Student: How does the starting design sit on its target, a putative oxidoreductase from Streptomyces?

Target: MSRVGLEGQVAVVTGAARGVGELLARKLSARGAKVALVGLEEEVLKEVSGRLHSESAHWYADVTDHEAMSRVAREVKERFGKVDIVVANAGVATGGPFVDSDPEAWRRVIEVNLIGSAVTARAFLPVLVESRGYLLQIASLAAITPAPMMTAYCASKSGVEAYAHSLRAEVGYQGVRVGVGYLSWTDTDMVRGADQDDVMRELRQRLPWPSNKTYPLGPAVDRIVAGIERRSSHVYAQWWLRGMQSVRGYLPALIGSVGQREMKRFAPRLEGMRSGLVGAGGAADEAERVTHRH

Starting minibinder: EALTLKEIKQLAKMFQRMADLLADTGHDKQKDEFVRHTVPLLIPLVKEFEDDDDDDDDDYDEVREIIRGLARISGNEVLLDELFS

Folding the sequences together gives this model.
């Protein structure tokens, strides 16, 4: 199908306080969409909302909290009259050797990225059926080509991809389109945080193009917006991701052999590596868990 | 979405490096299957530029040579000649 104009449409973006989510909210607003911003950083979301040119509002909610997300869906519908687009973008990551990882941080990556994506979809699907709208689930290159020392992130994003494909097949007859978005190393707090670790940074630097580069946020989000306008089943934030998708069946053999060689090379430096949630988004999530009033 | 010749060249080089790594790491069966899979994906992309007088002939020839090199990694040069001849 050709593009669907965004003027007057209502878009919900989770993880909207920073990075991809923030810029996506701004670009959707610039195209005339009304924007509902959802996340954990309420004051930051308020500031982002205040800078948007179109009608917008913000909501505090943990995407893993079913009752909170159900409430957000009702309130967004009440505020804007409909919901046309939902982008499940909230996410966290952790890195480092699996055996040394904090099991609770590891579990939290699954909870936010995978479970949170499903909670978001469940909360908004009824209103998307009414509008015959679009659900975009943000996955990752990690769903296409898993990497050592990123086990929770890879598992969570592979799960997002798989469940989104299943959901697409299930709800398409009701007029709802479901897309999967793929991003690689995009210039965000998450990627910058991961690169603060010398081992993680050097490991990536040793890889050939395209893995050894960090890609600008603006063009990546432009491609996501274009995918939203087309209601695409697959959205690739960098053009070469489609090439990786075309050969994904061969990547486990490559990762298995190359990964083992690189891990052996870095083995003396793996002791003492920190593991925990990365970036400003990860820090906000950790603070929420400590102070959360369940 | 349509790729430029430069993007097709980068993609072909990426596939060539992957095939080389499969060979270097002892995955010869998967290397052969990889080449058999990827060469047919690349050929139609390059053929869209075959009759385009506005394209840089050096880029077109470079991409074709990369695809030939990829086929040679698995010994499929005969198939490549049939597809490009």
């Amino acid at each position: 199908m050709s593009r669907v104009g965004l003027e007057g449409q209502v878009a919900v973006v989770t993880g909207a306080a920073r990075g991809v989510g923030e810029l996506l909210a701004r670009k959707l607003s610039a195209r005339g969409a009304k924007v509902a911003l959802v996340g954990l950083e309420e004051e930051v979301l308020k500031e982002v909302s205040g800078r948007l040119h179109s009608e917008s509002a913000h909501w505090y909610a943990d995407v893993t909290d079913h009752e909170a997300m159900s409430r957000v869906a009702r309130e967004v519908k009440e505020r804007f009259g409909k919901v046309d687009i939902v982008v499940a973008n909230a996410g966290v990551a952790t890195g480092g050797p699996f055996v040394d990882s904090d099991p609770e941080a590891w579990r939290r990556v699954i909870e936010v990225n995978l479970i949170g994506s499903a909670v978001t979809a469940r909360a908004f699907l009824p209103v998307l059926v009414e509008s015959r709208g679009y659900l975009l689930q943000i996955a990752s290159l990690a769903a296409i080509t898993p990497a050592p020392m990123m086990t929770a992130y890879c598992a969570s994003k592979s799960g997002v991809e798989a469940y989104a494909h299943s959901l697409r097949a299930e709800v398409g007859y009701q007029g709802v389109r479901v897309g999967v978005g793929y991003l690689s190393w995009t210039d965000t707090d998450m990627v910058r945080g991961a690169d603060q670790d010398d081992v993680m940074r050097e490991l990536r630097q040793r890889l050939p193009w395209p893995s050894n580069k960090t890609y600008p946020l603006g063009p990546a989000v432009d491609r996501i917006v274009a995918g939203i306008e087309r209601r695409s089943s697959h959205v690739y934030a960098q053009w070469w991701l489609r090439g990786m998708q075309s050969v994904r069946g061969y990547l486990p053999a490559l990762i298995g052999s190359v990964g083992q060689r690189e891990m052996k090379r870095f083995a003396p430096r793996l002791e003492g590596m920190r593991s925990g949630l990365v970036g400003a988004g990860g820090a906000a999530d950790e603070a929420e868990r400590v102070t959360h009033r369940h | 979405e349509a790729l430029t010749l430069k993007e097709i060249k980068q993609l072909a080089k990426m596939f060539q490096r992957m095939a080389d790594l499969l060979a270097d790491t002892g995955h010869d069966k998967q290397k052969d299957e990889f080449v058999r899979h990827t060469v047919p994906l690349l050929i139609p992309l390059v053929k869209e530029f075959e009759d385009d007088d506005d394209d840089d002939d050096d880029d077109y020839d470079e991409v074709r040579e990369i695809i030939r090199g990829l086929a040679r990694i698995s010994g499929n040069e005969v198939l490549l000649d049939e597809l490009f001849s």

Tutor: Its first two helices cover a largely hydrophobic patch. Helix 1 runs from the target's Trp209 and Trp239 past Met244 and Val247 to Leu254, while helix 2 meets Tyr250. Residues numbered above 200 are the target's; the others are the binder's. Every structure and outcome here comes from computational prediction, not laboratory measurement.

Student: What does Leu11→Ile/Leu41→Phe do, in helices 1 and 2?

Tutor: It gives a poorer predicted binder. Both leucines only graze the target, whereas Ile11 rests on Trp239, Trp240 and Gly243, and Phe41 on Ser246. The added contact doesn't explain the decline.

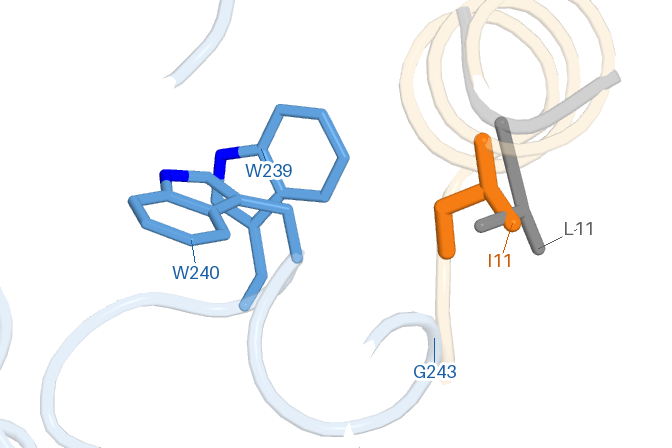
Leu11→Ile beside Trp239, Trp240 and Gly243, with the old side chain gray, the new one orange and target residues blue. Throughout, dashed lines are the polar contacts of just the one model drawn; only those that persist from model to model count as bonds in the text.

Student: And Glu7→Tyr/Met14→Val/Phe15→Ser, all in helix 1?

Tutor: This mutant is a much poorer predicted binder, with no reliable placement. In the baseline, Glu7 meets Trp239, Met14 lies against Trp209, Pro210 and Met244, and Phe15 covers Val247. Shrinking the latter two probably hollows out the hydrophobic center.

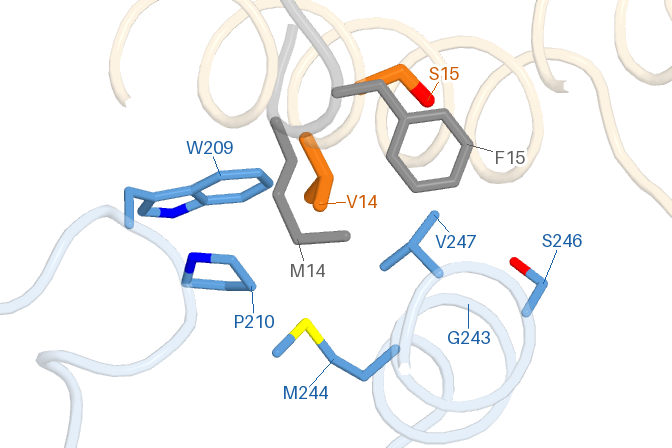
Met14→Val/Phe15→Ser near Trp209, Pro210, Met244 and Val247.

Student: What about Gln10→Phe in helix 1 with Glu33→Leu in helix 2?

Tutor: The pair makes a poorer predicted binder. Phe10 adds Pro210 and Trp240 to glutamine's contacts with Trp209 and Trp239. Leu33 still touches Tyr250, but the backbone hydrogen bond to it disappears, which may outweigh the gain.

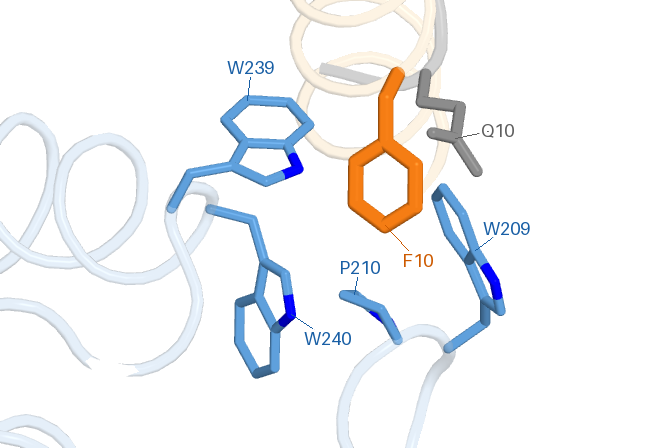
Gln10→Phe among Trp209, Pro210, Trp239 and Trp240.

Student: How does Glu7→Gln/Val39→Ile fare?

Tutor: It is a better predicted binder and becomes the baseline. Position 7 lies on Trp239 either way, and position 39, in helix 2, stays off the target, so contacts don't explain it. A neutral amide may suit the tryptophan ring better than a negative charge, or isoleucine may steady the binder's fold.

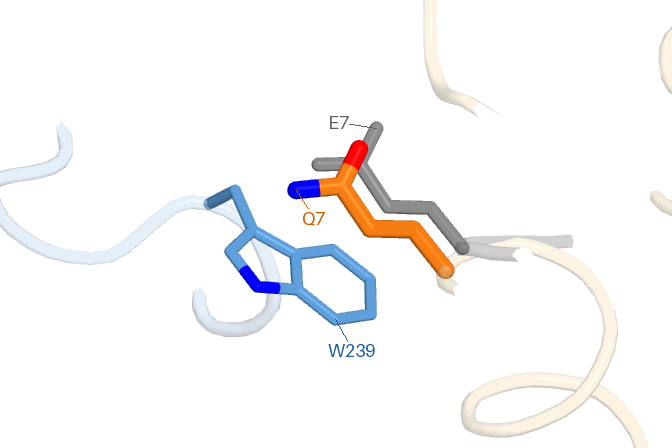
Glu7→Gln against Trp239.

Student: Gln10→Tyr/Phe15→Glu?

Tutor: A much poorer predicted binder results, without a dependable pose. Gln10 normally lies against Trp209 and Trp239, and Phe15 against Val247. I suspect Glu15, since burying a carboxylate against valine is costly, but Tyr10 could contribute.

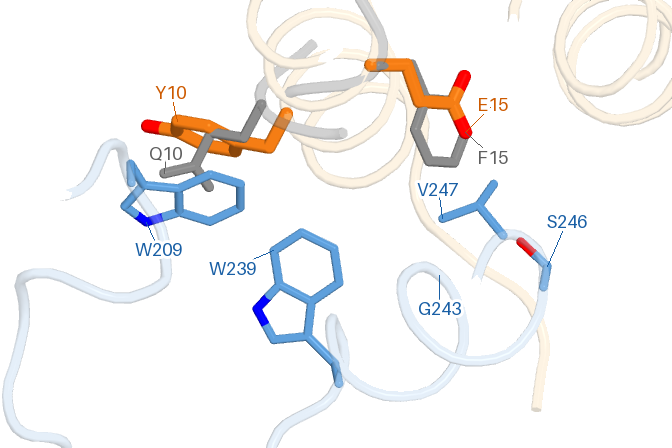
Gln10→Tyr/Phe15→Glu near Trp209, Trp239 and Val247.

Student: What of Leu3→Phe/His27→Gln/Glu62→Gln, in two loops and helix 3?

Tutor: That mutant is a better predicted binder, and all three substitutions enter the baseline. Phe3 keeps leucine's contact with Trp239 and adds Arg242, to which Glu1 gains a backbone hydrogen bond. Where His27 merely leaned on Ala253, the glutamine amide hydrogen-bonds to Ala253's backbone and to Ser257. Position 62 remains away from the target. Both ends of the interface seem better anchored, though the credit can't be divided.

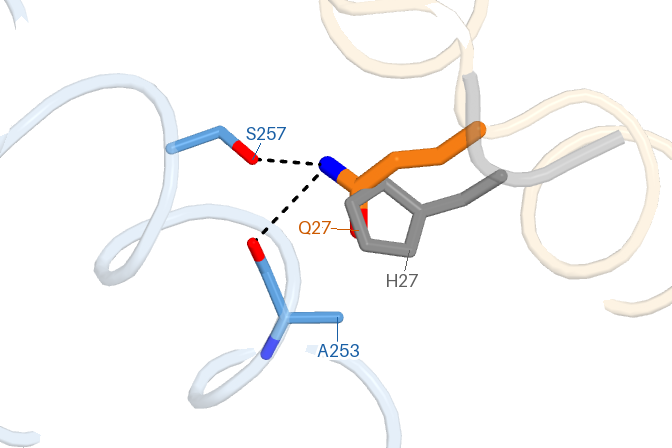
His27→Gln beside Ala253 and Ser257.

Student: And Leu11→Arg/Phe34→Met/Leu41→Lys?

Tutor: It is a much poorer predicted binder and finds no convincing position. In the baseline, Leu11 now rests on Trp239, Phe34 spans Val247 and Tyr250, and Leu41 grazes Ser246. Adding two charges while removing a ring probably spoils this nonpolar face.

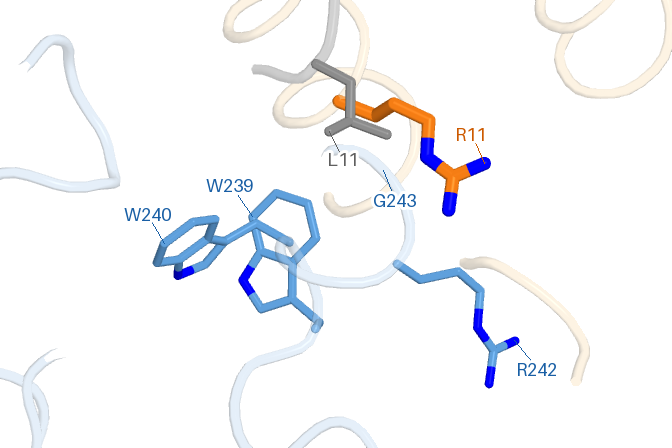
Leu11→Arg near Trp239, Trp240, Arg242 and Gly243.

Student: What happens with Ala2→Ser/Gln7→Met/Gln27→Val?

Tutor: We get a much poorer predicted binder. Ser2, near the N-terminus, loses alanine's faint contact with Arg242, and Met7 stays on Trp239. Val27 only brushes Ser257 and has no polar side chain to keep glutamine's hydrogen bonds, which is the likeliest cost.

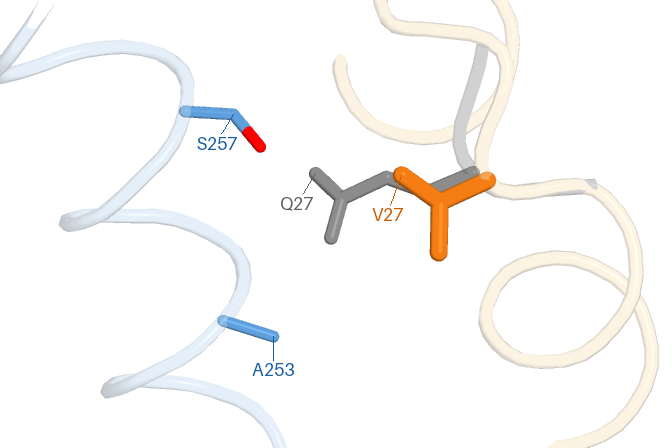
Gln27→Val beside Ala253 and Ser257.

Student: How about Leu22→Phe in helix 1 with His37→Phe in helix 2?

Tutor: As a predicted binder it is about level with the baseline, which stays. Phe22 extends from Leu254 to Tyr250 and Ala253. Phe37 keeps Tyr250 and gains Val247, but gives up histidine's hydrogen bond to the Ser246 backbone. Nearby, Met18 trades Met244 for Val247 and Leu21 leaves Leu254, so gains and losses may cancel.

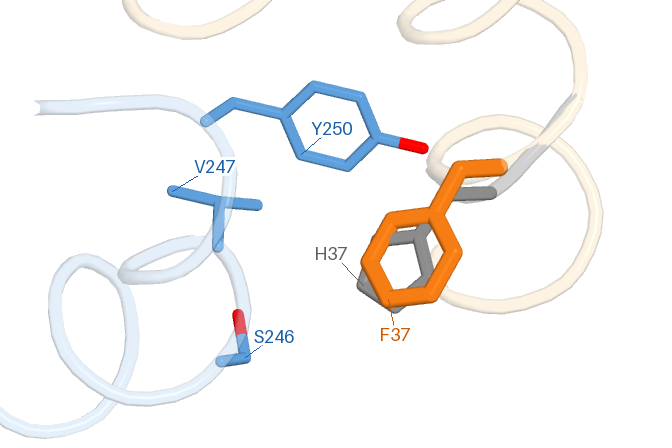
His37→Phe near Ser246, Val247 and Tyr250.

Student: Phe3→Leu/Gln10→Asn/Leu11→Ala?

Tutor: Those three yield a much poorer predicted binder. Asn10 keeps both tryptophans, but Leu3 loses hold of Trp239 and Arg242, Ala11 hardly reaches Trp239, and Glu1's backbone bond to Arg242 goes. The smaller side chains seem to loosen the grip around Trp239.

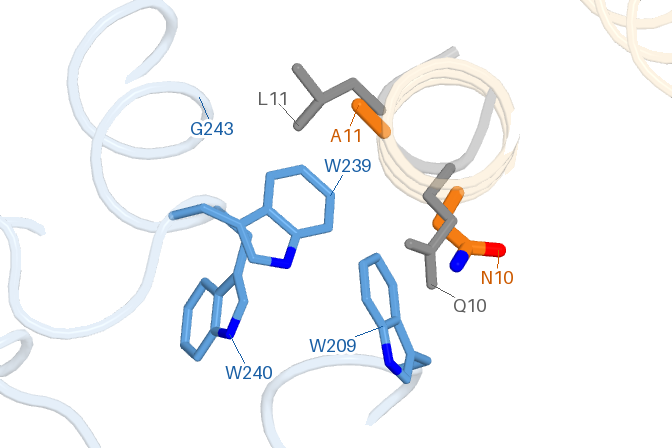
Gln10→Asn/Leu11→Ala near Trp209, Trp239 and Gly243.

Student: What does Leu22→Arg/Leu41→Phe give?

Tutor: A much poorer predicted binder. Arg22 keeps Leu254 and hydrogen-bonds to the Tyr250 backbone, while Phe41 again settles on Ser246. However, Leu21 leaves Leu254 and Glu33 loses its bond to Tyr250. A charge among leucines may cost more than its hydrogen bond repays, although Phe41 has now appeared in two poorer mutants.

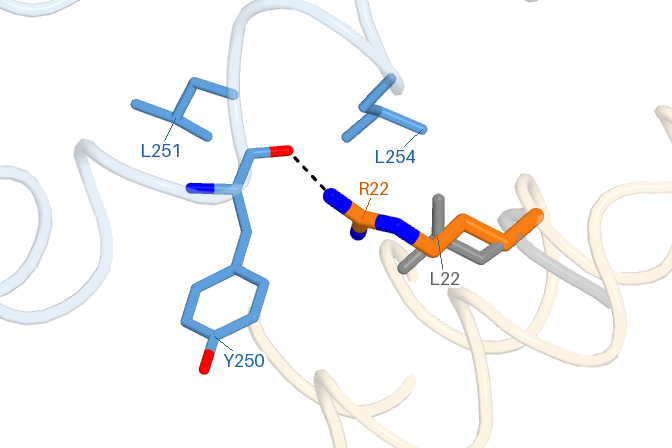
Leu22→Arg among Tyr250, Leu251 and Leu254.

Student: And Ala2→Gln/Gln10→Met/His37→Val?

Tutor: This one is a poorer predicted binder. Positions 2 and 10 keep their contacts. Val37 still touches Tyr250, but the hydrogen bond to Ser246 goes, as does Glu33's to Tyr250. Valine may be too small to compensate as phenylalanine seemed to.

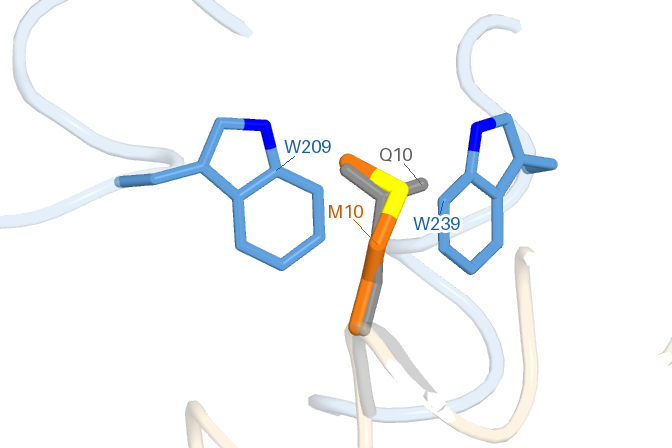
Gln10→Met against Trp209 and Trp239.

Student: How does Met18→Ile/Leu41→Ser compare?

Tutor: It is a poorer predicted binder than the baseline. Met18, in helix 1, reaches Met244, Leu251 and Leu254, while the shorter, branched isoleucine reaches only Leu254. Ser41 loses the slight touch on Ser246. Methionine's flexible length probably fills this hollow better.

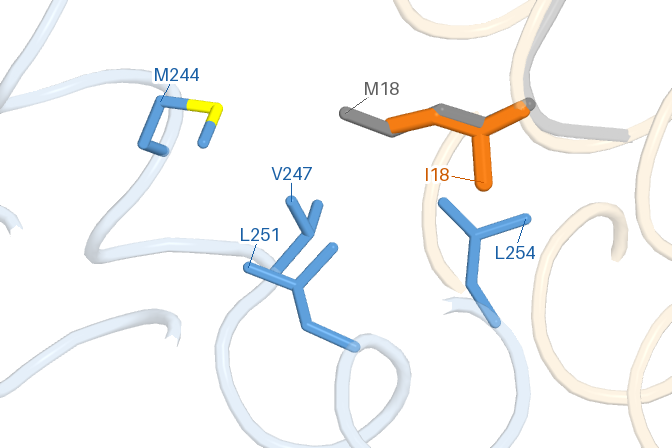
Met18→Ile near Met244, Val247, Leu251 and Leu254.

Student: What about Gln10→Asp/Phe15→Tyr/Glu33→Ala?

Tutor: Predicted binding is essentially unchanged, and the baseline stands. Asp10 still meets both tryptophans. Tyr15 keeps a ring on Val247 and adds a hydrogen bond to the Gly243 backbone. Ala33 retains the bond to Tyr250, which uses the binder's main chain and so needs no glutamate.

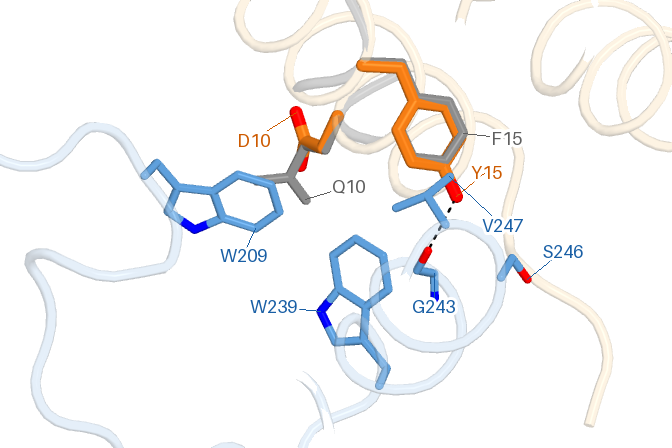
Phe15→Tyr/Gln10→Asp near Trp209, Trp239, Gly243 and Val247.

Student: And Glu1→Ser/Leu11→Asn/Leu22→Glu?

Tutor: The outcome is a much poorer predicted binder whose placement is uncertain. Serine cannot make Glu1's salt bridge with Arg223, and polar side chains replace the leucines on Trp239 and Leu254. Any of these could be responsible.

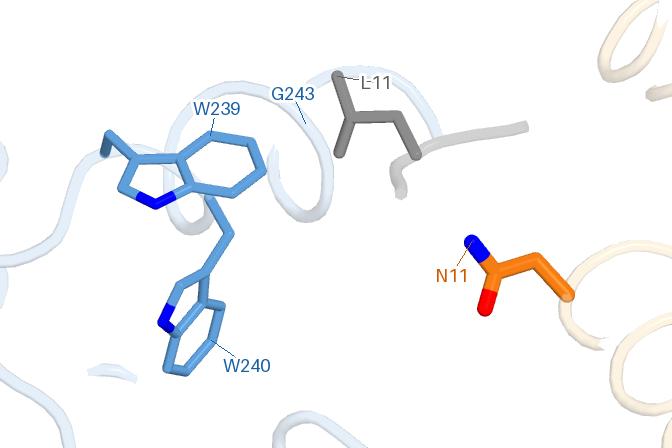
Leu11→Asn laid onto the baseline's pose, near Trp239, Trp240 and Gly243.

Student: What comes of Gln7→Thr with Gln30→Asn in helix 2?

Tutor: They make a much poorer predicted binder. Thr7 still touches Trp239, and Asn30 grazes Ala253 but no longer Tyr250. Elsewhere, Phe3 leaves Arg242 and Glu33 loses its bond to Tyr250. The shorter side chains may shift the pose, but the contacts only partly explain so large a drop.

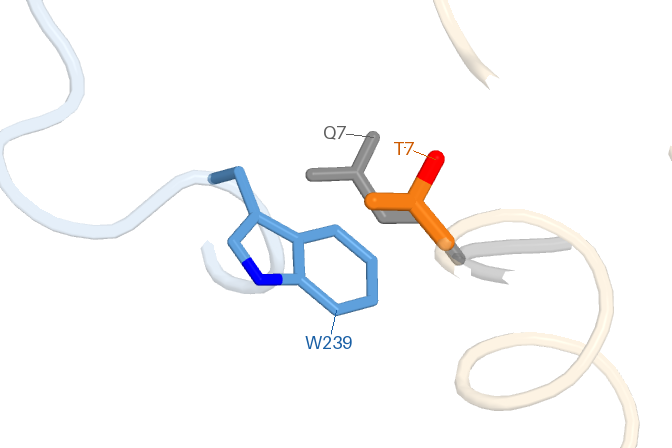
Gln7→Thr against Trp239.

Student: And Thr25→Asp, late in helix 1, with Glu33→Phe?

Tutor: That is a poorer predicted binder. Asp25 keeps threonine's contact with Ser257 and adds a salt bridge to Arg261, while Phe33 keeps the backbone bond and leans on Tyr250. These gains leave the decline unexplained, though exposed salt bridges often contribute little.

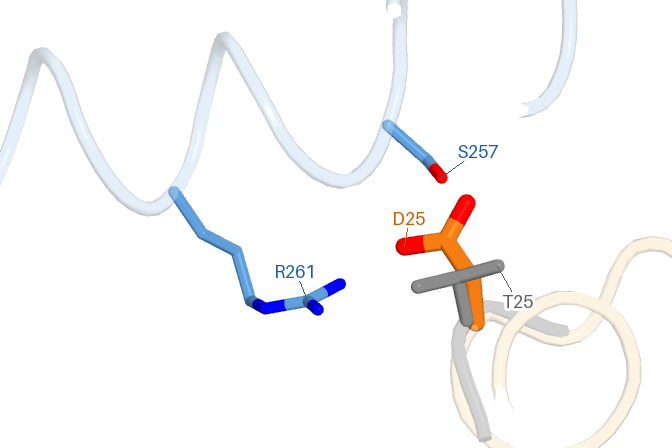
Thr25→Asp near Ser257 and Arg261.

Student: Which design is best overall?

Tutor: The one carrying Leu3→Phe/Glu7→Gln/His27→Gln/Val39→Ile/Glu62→Gln. It is a better predicted binder than the starting design, with a confidently modelled interface.

Best design: EAFTLKQIKQLAKMFQRMADLLADTGQDKQKDEFVRHTIPLLIPLVKEFEDDDDDDDDDYDQVREIIRGLARISGNEVLLDELFS

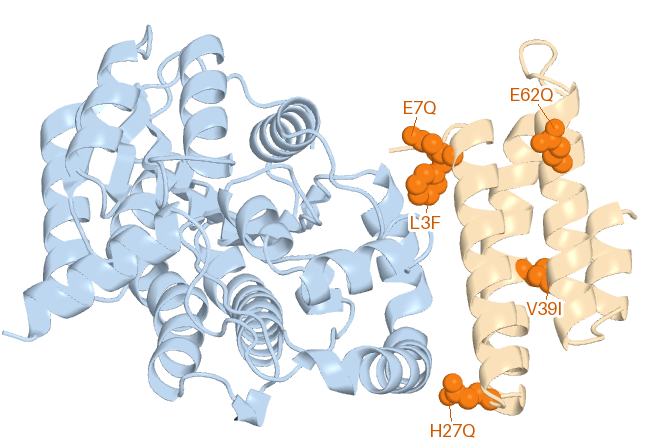
The whole final complex, with the target pale blue, the binder pale orange and side chains that differ from the start as orange spheres.

Student: So what does this target want from a binder?

Tutor: Substitutions came in groups, so single preferences are inferences. The predictions favor a hydrophobic center: Leu11 on Trp239, flexible Met14 and Met18 around Met244, rings at 15 and 34 over Val247, and Leu21 and Leu22 on Leu254. At one end they favor Phe3 and Gln7 on Trp239, with Glu1 reaching Arg223 and Arg242; at the other, Gln27 bonding to Ala253 and Ser257. Helix 2 does well with His37 bonded to Ser246 and the backbone of 33 to Tyr250. Tyr15, Phe22 and Phe37 appear tolerated.

They disfavor charged or small polar side chains at 11, 15 and 22, and shorter ones at 3, 7, 14, 18 and 27. Extra contacts or a new salt bridge do not by themselves make a better predicted binder.